Redesigning a minibinder for a DUF4440 protein

The target is a DUF4440 domain-containing protein from Paraburkholderia.

Target sequence: MANANTDFQQFFKDREAAGQSFVNGNAGPVTRLIATRVPVTFFGPTGTVEQQAGAIAEVFRKQAAPFRRGDSELETLQVHVDSTSAYWVGIQKARVTIGNLATPMDMNLRVTELFRLEDGAWKLVHRHADPLGPRT

Starting minibinder: KKYTVDIHEYESDGKTYAVAFVYDDDDGDLVALFVFRIDDDGKDLEMVWQFAFRDDGDDLTAVFYPFRFR

Structure prediction before any mutation:
């Protein structure tokens, strides 16, 4: 019998790997983590709001498509895991190459994600991402 | 003030994307980058990414803007 915290730790490794795939142009792994049951919400880094799993998946797909090569890592600032819900707050640090641009660029995001256990599997139910600005 | 815009198209998953690189004509610096997806049913462009870059030395650091530049 799996412990909910232990299952979440493995899930979050999969979530981090999905982020790495995303910055390499492959949104498949992250779209498979999206919850299939409502409610599900997405505040994208370009200022958009989506509230349907299909629409969220499409945003991930079209935003990943321009990335030719990238490296991504997640820095955890907060994490909390209950039996059926969890949240993660952190910084996604990425360095990406877009289209024909030879010079990589830094793309760093402030991220809050909420998760729910659905039918024995952890799922992403909310993502809020926006640009990391200058620190004071 | 004058800018040069270079546009490159590429395909991914059967969709056409256009990447617009915006350079400052005075110093040649990349100041903005836009990514659009070209809609299958016509001539519509859907904005996918809007990057601006900070003038903080030689590094390129993307700053996302949720609104158009003026």
């Amino acid at each position: 019998m799996a412990n909910a915290n232990t299952d979440f730790q493995q899930f979050f490794k999969d979530r981090e790997a999905a982020g790495q795939s995303f910055v390499n142009g492959n949104a498949g792994p992250v779209t498979r983590l999206i919850a299939t049951r409502v409610p599900v919400t997405f505040f994208g880094p370009t200022g958009t709001v989506e509230q349907q799993a299909g629409a969220i998946a499409e945003v991930f797909r079209k935003q990943a498509a321009p990335f030719r090569r990238g490296d991504s890592e997640l820095e955890t600032l907060q994490v909390h895991v209950d039996s059926t819900s969890a949240y993660w707050v952190g910084i996604q640090k990425a360095r990406v190459t877009i289209g024909n641009l030879a010079t990589p660029m830094d793309m760093n995001l402030r991220v809050t994600e909420l998760f729910r256990l659905e039918d024995g599997a952890w799922k992403l139910v909310h993502r809020h991402a926006d640009p990391l600005g200058p620190r004071t | 003030k004058k800018y040069t815009v270079d546009i490159h198209e590429y395909e991914s998953d059967g969709k056409t994307y256009a990447v617009a690189f915006v350079y400052d004509d005075d110093d040649g610096d990349l100041v903005a980058l836009f990514v659009f997806r070209i809609d299958d049913d016509g001539k519509d462009l859907e904005m996918v990414w809007q990057f601006a870059f900070r003038d903080d030395g030689d590094d390129l650091t993307a700053v996302f803007y949720p609104f158009r530049f003026r």

All structures here are models of the binder with its target, and the binding outcomes are predicted from them, not measured.

The first mutant changes the binder's Asp13 to Asn and Trp49 to Phe. Asp13 sits in a loop with no lasting target contact. Trp49, on the fourth strand, lies against the target's Pro45, Gln63, Phe67 and Met107 and hydrogen-bonds to the Gln63 backbone. The pair is predicted to impair binding severely, and no reliable complex emerges. Phe lacks tryptophan's ring NH, so the lost hydrogen bond is a plausible cause, though Asn13 could contribute.

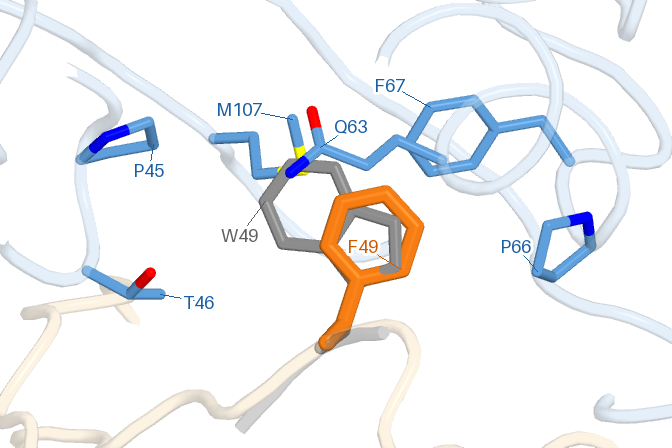
Trp49 to Phe near the target's Pro45, Gln63, Phe67 and Met107, with the old side chain gray, the new one orange and target residues blue. The close-ups each come from a single predicted structure, whose polar contacts are dashed; the text follows the consensus of the predictions, so the two can differ.

Next come Tyr10 to Trp and Val35 to Lys, on the binder's first and third strands. Both original residues rest on the target's Pro66. Predicted binding falls sharply, with no convincing placement of the binder. A larger ring may crowd the proline, or lysine's charge may suit its nonpolar surface poorly.

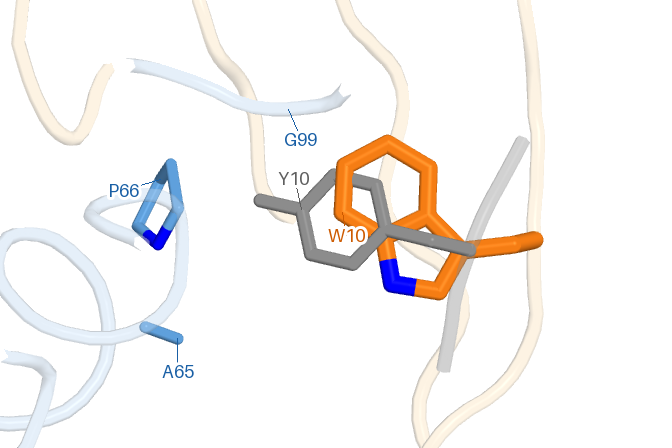
Tyr10 to Trp, overlaid on the earlier pose, by the target's Ala65, Pro66 and Gly99.

Another mutant pairs Val35 to Leu with Leu60 to Ile. Besides Val35's contact with Pro66, this involves the binder's helix, where Leu60 touches the target's Thr103 and Met105 and shares a backbone hydrogen bond with Asp106. Predicted binding is about the same. The binder shifts, Leu35 reaches the target's Ile98 as well as Pro66, and Ile60 loses contact. Gains and losses may cancel, and the starting design stays.

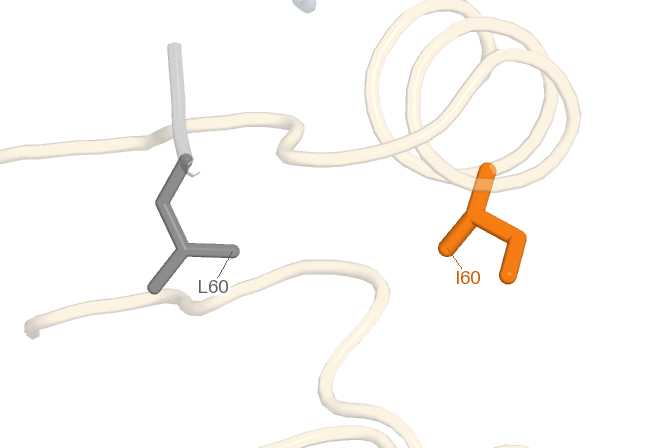
Leu60 to Ile, with the old binder overlaid on the new pose and no target residue near enough to draw.

Phe53 to Arg and Phe64 to Leu remove two binder rings: one in a loop against the target's Met105, the other in the helix against Pro45, Leu109 and Pro131. There is little change in predicted binding. Arg53 finds no steady partner and Leu64 keeps only Pro131, while the binder's Ser12 gains a hydrogen bond to the target's Ala65 backbone. Neither ring appears essential.

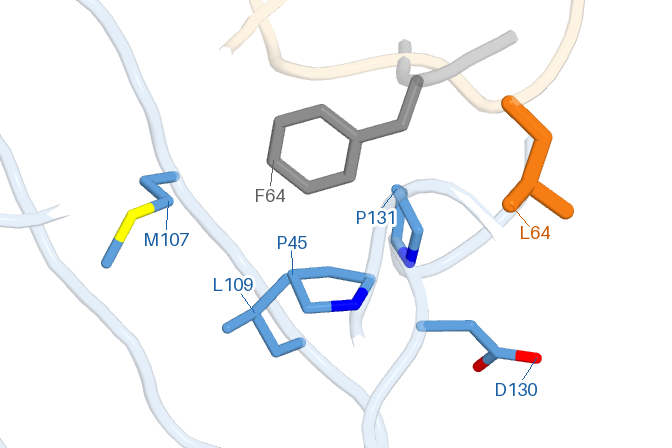
Phe64 to Leu beside the target's Pro45, Leu109 and Pro131.

The binder's Phe51, on the fourth strand, nestles against the target's Ile98, Met105 and Met107. Changing Phe51 to Gln, alone, is predicted to impair binding, and the binder's position becomes uncertain. A polar amide is probably a poor substitute for a ring among these greasy side chains.

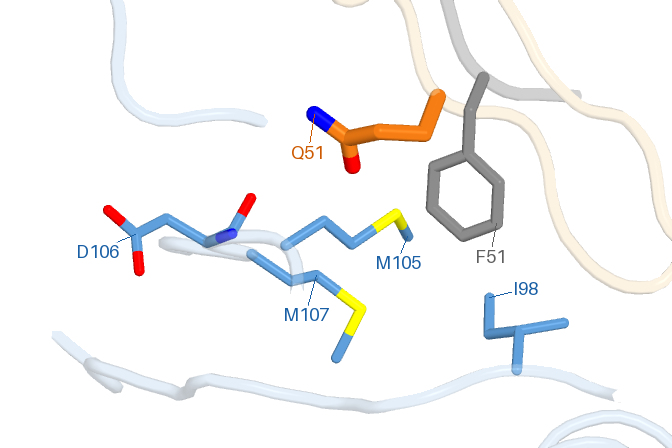
Phe51 to Gln, overlaid on the earlier pose, near the target's Ile98, Met105 and Met107.

Phe21 to Leu alters a second-strand contact with the target's Leu101, and comes with Trp49 to Gln at the site around the target's Gln63. Predicted binding holds roughly level. In a shifted pose, Leu21 touches both Leu101 and Met105. Gln49 retains only Met107 among its packing partners but preserves the hydrogen bond to the Gln63 backbone. Its amide NH seems able to stand in for tryptophan's, though Leu21 may also compensate.

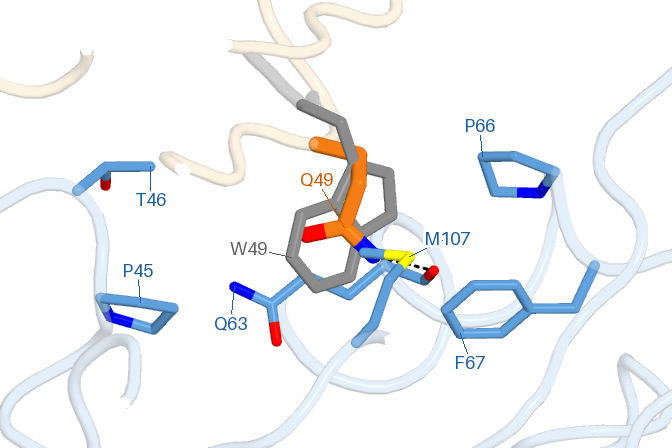
Trp49 to Gln among the target's Pro45, Gln63, Phe67 and Met107.

Trp49 to Glu then changes the same hydrogen-bonding binder residue by itself. This is predicted to impair binding greatly, leaving no dependable model of the complex. Glutamate is shaped much like glutamine, but it cannot donate to a backbone carbonyl and would bring a charge into largely nonpolar surroundings.

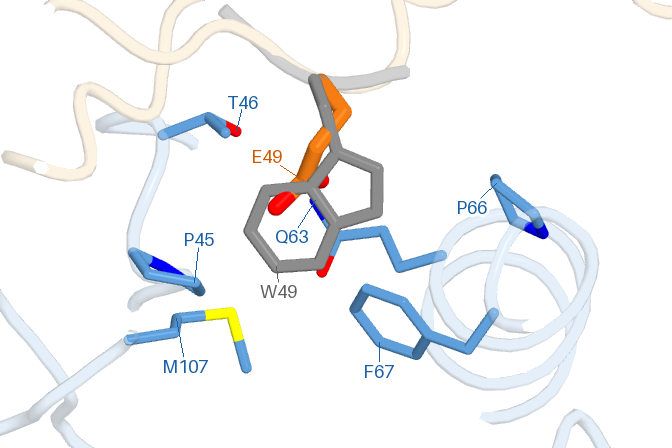
Trp49 to Glu, overlaid on the earlier pose, near the target's Gln63, Phe67 and Met107.

Trp49 to Tyr is tried together with His8 to Leu. His8, on the binder's first strand, touches and hydrogen-bonds to the target's Asn100. The result is a large predicted loss of binding and no trustworthy pose. Tyrosine can donate a hydrogen bond, but its hydroxyl may be misplaced for the Gln63 backbone. Leu8 also gives up a hydrogen bond, so either could be responsible.

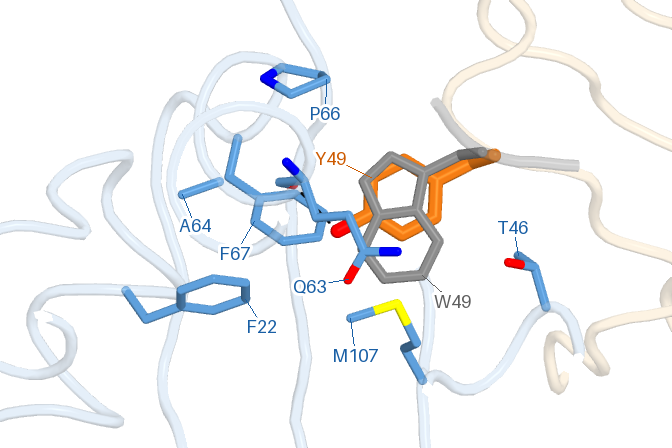
Trp49 to Tyr near the target's Phe22, Gln63, Phe67 and Met107.

On the binder's third strand, Val35 to Ala shortens the contact with the target's Pro66. It is paired with Arg37 to Lys, where the arginine forms a salt bridge with the target's Glu58 but lies near the like-charged Lys62. Together they are predicted to impair binding, and the binder fails to settle in place. Lysine keeps the charge, so suspicion leans toward alanine being too small to cover Pro66.

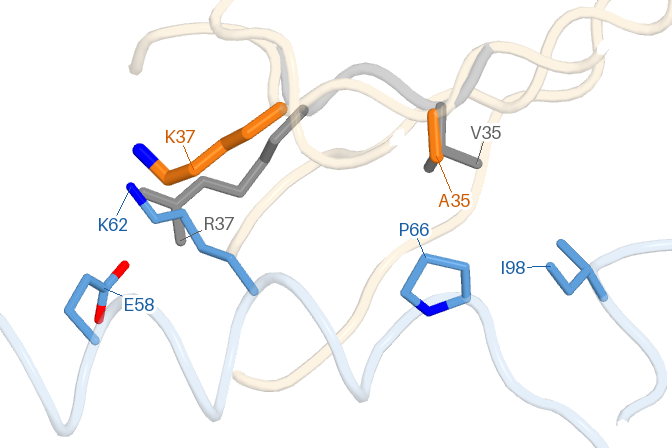
Val35 to Ala and Arg37 to Lys, with the target's Glu58, Lys62, Pro66 and Ile98.

Arg37 to Pro, made alone, removes that binder charge from beside the target's Glu58 and Lys62. Predicted binding scarcely moves. Pro37 makes no lasting contact, so the salt bridge looks dispensable, perhaps because repulsion from Lys62 offsets it. The starting design is still the best design so far.

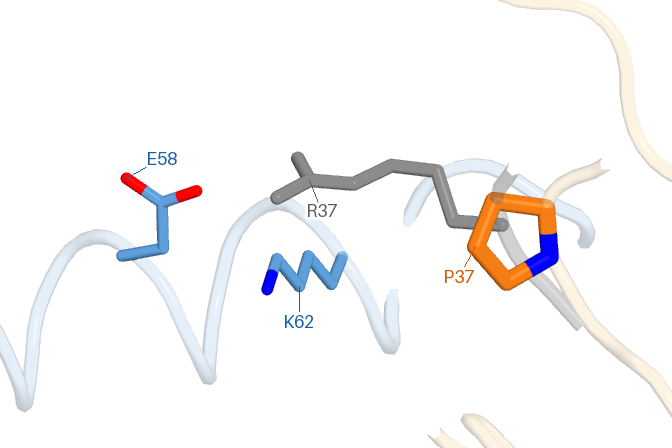
Arg37 to Pro near the target's Glu58 and Lys62.

The next mutant has Val48 to Ile and Phe64 to Ile. The binder's Val48, on the fourth strand, touches the target's Lys62 and Gln63, with a backbone hydrogen bond to the latter, while Phe64 meets Pro45, Leu109 and Pro131. The pair is predicted to improve binding, and both are carried forward. Ile48 keeps its neighbors without the hydrogen bond, and Ile64 trades Leu109 for Met107. A closer nonpolar fit is possible, but the contacts offer no clear explanation.

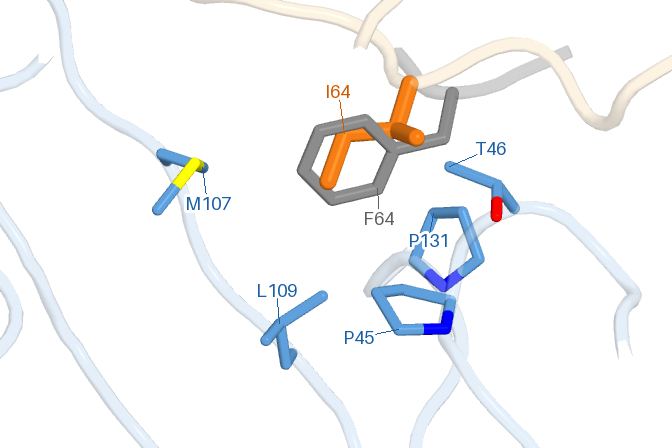
Phe64 to Ile among the target's Pro45, Met107, Leu109 and Pro131.

On that new base, Gln50 to Pro replaces a fourth-strand residue with no steady target contact, and Phe53 to Tyr alters the loop ring touching the target's Met105. The models predict improved binding, making this the best design so far. The binder shifts, Pro50 settles against the target's Pro45 and Pro131, and Tyr53 adds a hydrogen bond to the Asp106 backbone. Either the new nonpolar packing or the new bond could account for the gain.

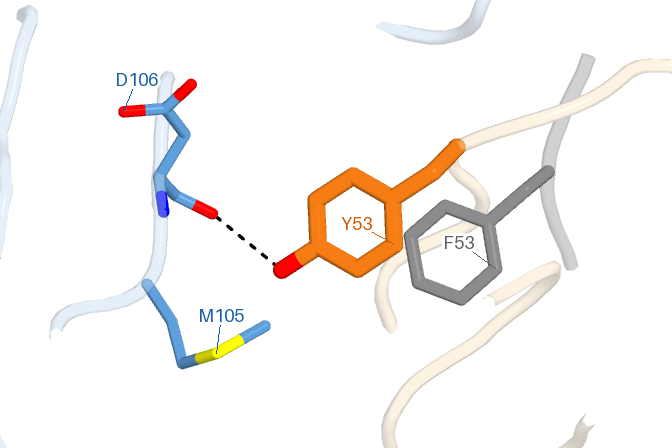
Phe53 to Tyr by the target's Met105 and Asp106, with the old binder overlaid on the new pose.

Val35 to Asp returns to the binder's contact with the target's Pro66, alongside Arg54 to Lys, a loop position that only grazes Pro134. A steep drop in binding is predicted, with no credible pose. The likelier cause is aspartate, whose charge would lose water against a nonpolar surface. That fits the tolerance of Leu here and the poor showing of mutants carrying Lys or Ala.

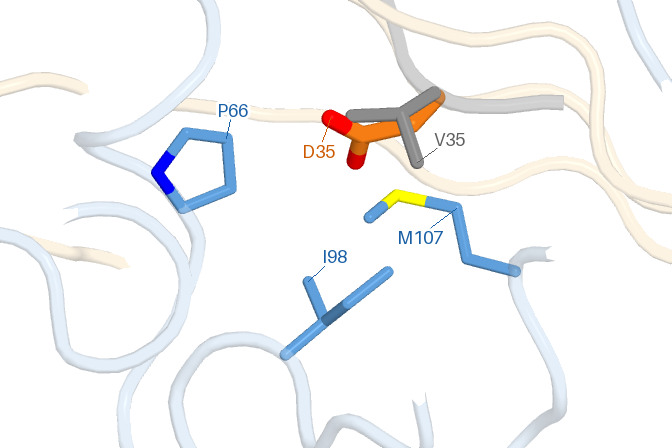
Val35 to Asp near the target's Pro66, Ile98 and Met107.

The binder's Ala52, on the fourth strand, rests on the target's Pro134. With Ala52 to Thr, predicted binding is essentially unchanged. Thr52 merely brushes the target's Leu132, Gly133 and Pro134, so the larger side chain seems to add little, and it is not kept.

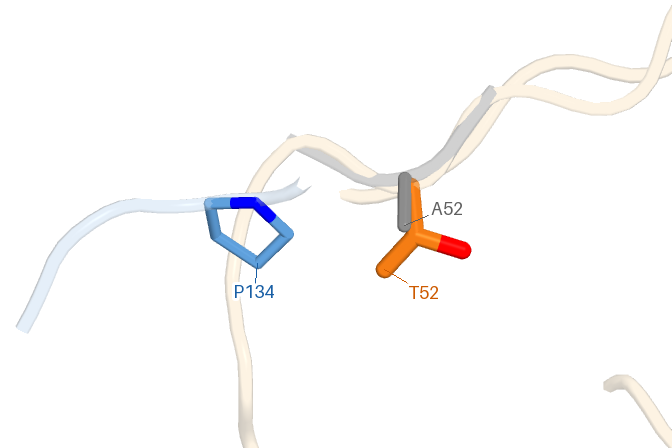
Ala52 to Thr beside the target's Pro134.

Met47 to His changes a fourth-strand contact with the target's Thr46, while Asp55 to Val changes a loop residue skimming Pro134 and Thr136. This mutant is predicted to impair binding. His47 still meets Thr46 and Val55 now leans on Pro134, though the binder's Phe51 loses the target's Asn108. These small changes do not readily explain the decline.

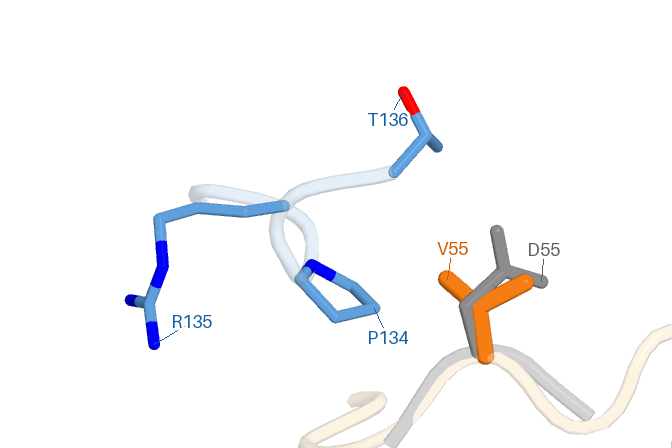
Asp55 to Val near the target's Pro134, Arg135 and Thr136.

Back on the binder's third strand come Leu33 to Phe and Arg37 to Asn. Leu33 lies against the target's Ile98 and Met105, and Arg37 now leans on Lys62. The prediction is that they impair binding. Phe33 additionally reaches the target's Met107 and Asn37 loses contact, while the binder's Phe51 and Tyr53 each lose a partner. Since Arg37 was dispensable earlier, crowding by the new ring is a reasonable guess.

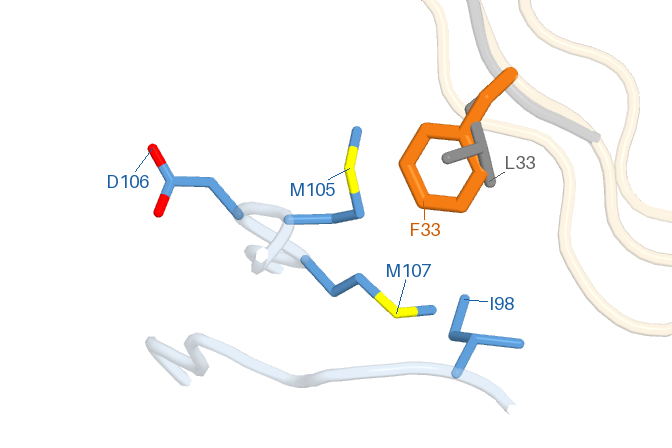
Leu33 to Phe against the target's Ile98, Met105 and Met107.

Val19 to Arg is combined with Glu46 to Asn. The binder's Val19, on the second strand, touches the target's Ile98 and Leu101, and Glu46, on the fourth, forms a salt bridge with Lys62. Predicted binding suffers badly, and no reliable complex forms in the model. Putting a charge on a hydrophobic patch and removing an ion pair could each be costly.

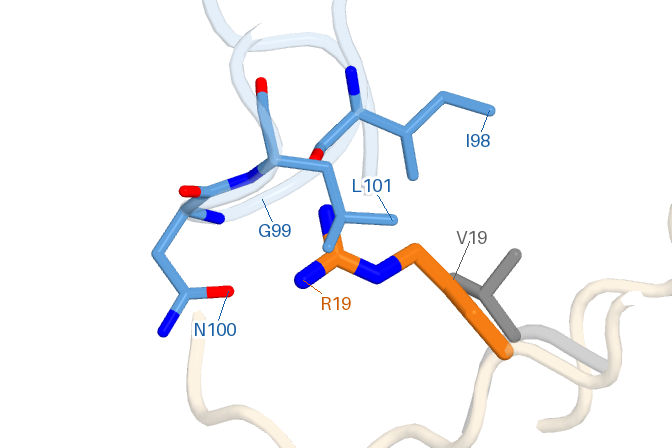
Val19 to Arg, overlaid on the earlier pose, near the target's Ile98 and Leu101.

Tyr17 to Gly strips a second-strand ring from the target's Pro66, and Asp55 to Ile revisits the binder loop near Pro134 and Thr136. The two leave predicted binding about where it was. Gly17 makes no contact and Ile55 only grazes Pro134. The binder's Ser12 now meets Pro66, which may make up for the missing ring. Neither replacement is kept.

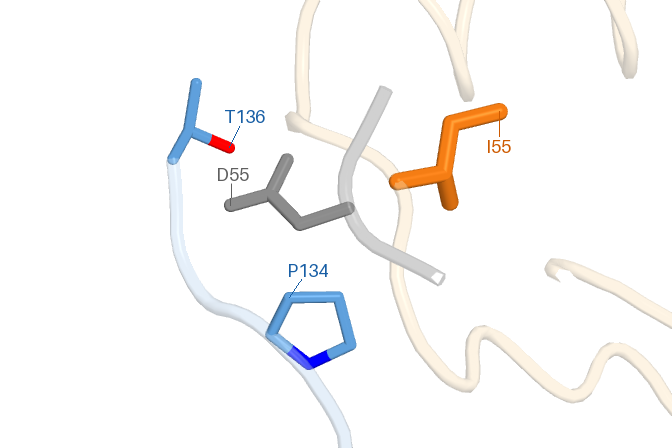
Asp55 to Ile near the target's Pro134 and Thr136.

In the best design so far, Tyr10 lies against the target's Pro66, Ile98 and Gly99 and hydrogen-bonds to the Pro66 backbone. Tyr10 to Phe, which removes just the hydroxyl, is predicted to improve binding and is kept. Phe10 holds all three neighbors without the hydrogen bond, and the binder's Ser12 and Tyr17 gain contact with the target's Ala65. The hydroxyl may have cost more to bury than its bond repaid.

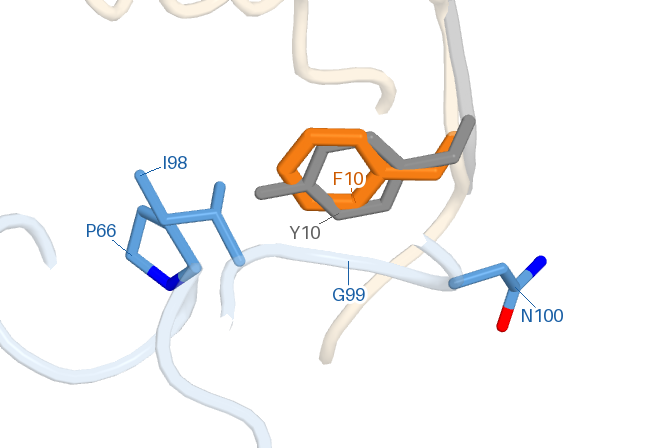
Tyr10 to Phe among the target's Pro66, Ile98 and Gly99.

That mutant is the best overall, with a confidently modeled interface and far better predicted binding than the start. It carries Tyr10 to Phe, Val48 to Ile, Gln50 to Pro, Phe53 to Tyr and Phe64 to Ile.

Final sequence: KKYTVDIHEFESDGKTYAVAFVYDDDDGDLVALFVFRIDDDGKDLEMIWPFAYRDDGDDLTAVIYPFRFR

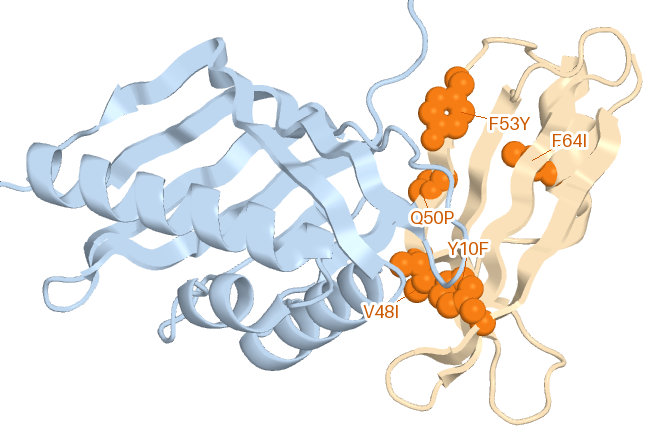
The final complex, with the target pale blue, the binder pale orange and the changed side chains as orange spheres.

For this target, the predictions favor a binder sheet with a mostly nonpolar face. Trp49 is central, touching the target's Phe22, Pro45, Phe67, Met107 and Leu109 while donating a hydrogen bond to the Gln63 backbone. Only Gln, with an NH of its own, was tolerated in its place. Binder position 51 favors a hydrophobic ring near the target's Met107. Around the target's Pro66 and Ile98, the models prefer Phe at binder position 10 and moderate aliphatic side chains at 19, 33 and 35.

Ile48 with Ile64, and Pro50 with Tyr53, are favored as pairs, although Ile64 has no steady target contact in the final model. The binder's Glu46 looks worth keeping opposite the target's Lys62, while Arg37 appears optional. The predictions argue against charges at binder positions 19, 35 and 49, a polar residue at 51 and extra bulk at 10 or 33, bearing in mind that several of these were tried only alongside a second replacement.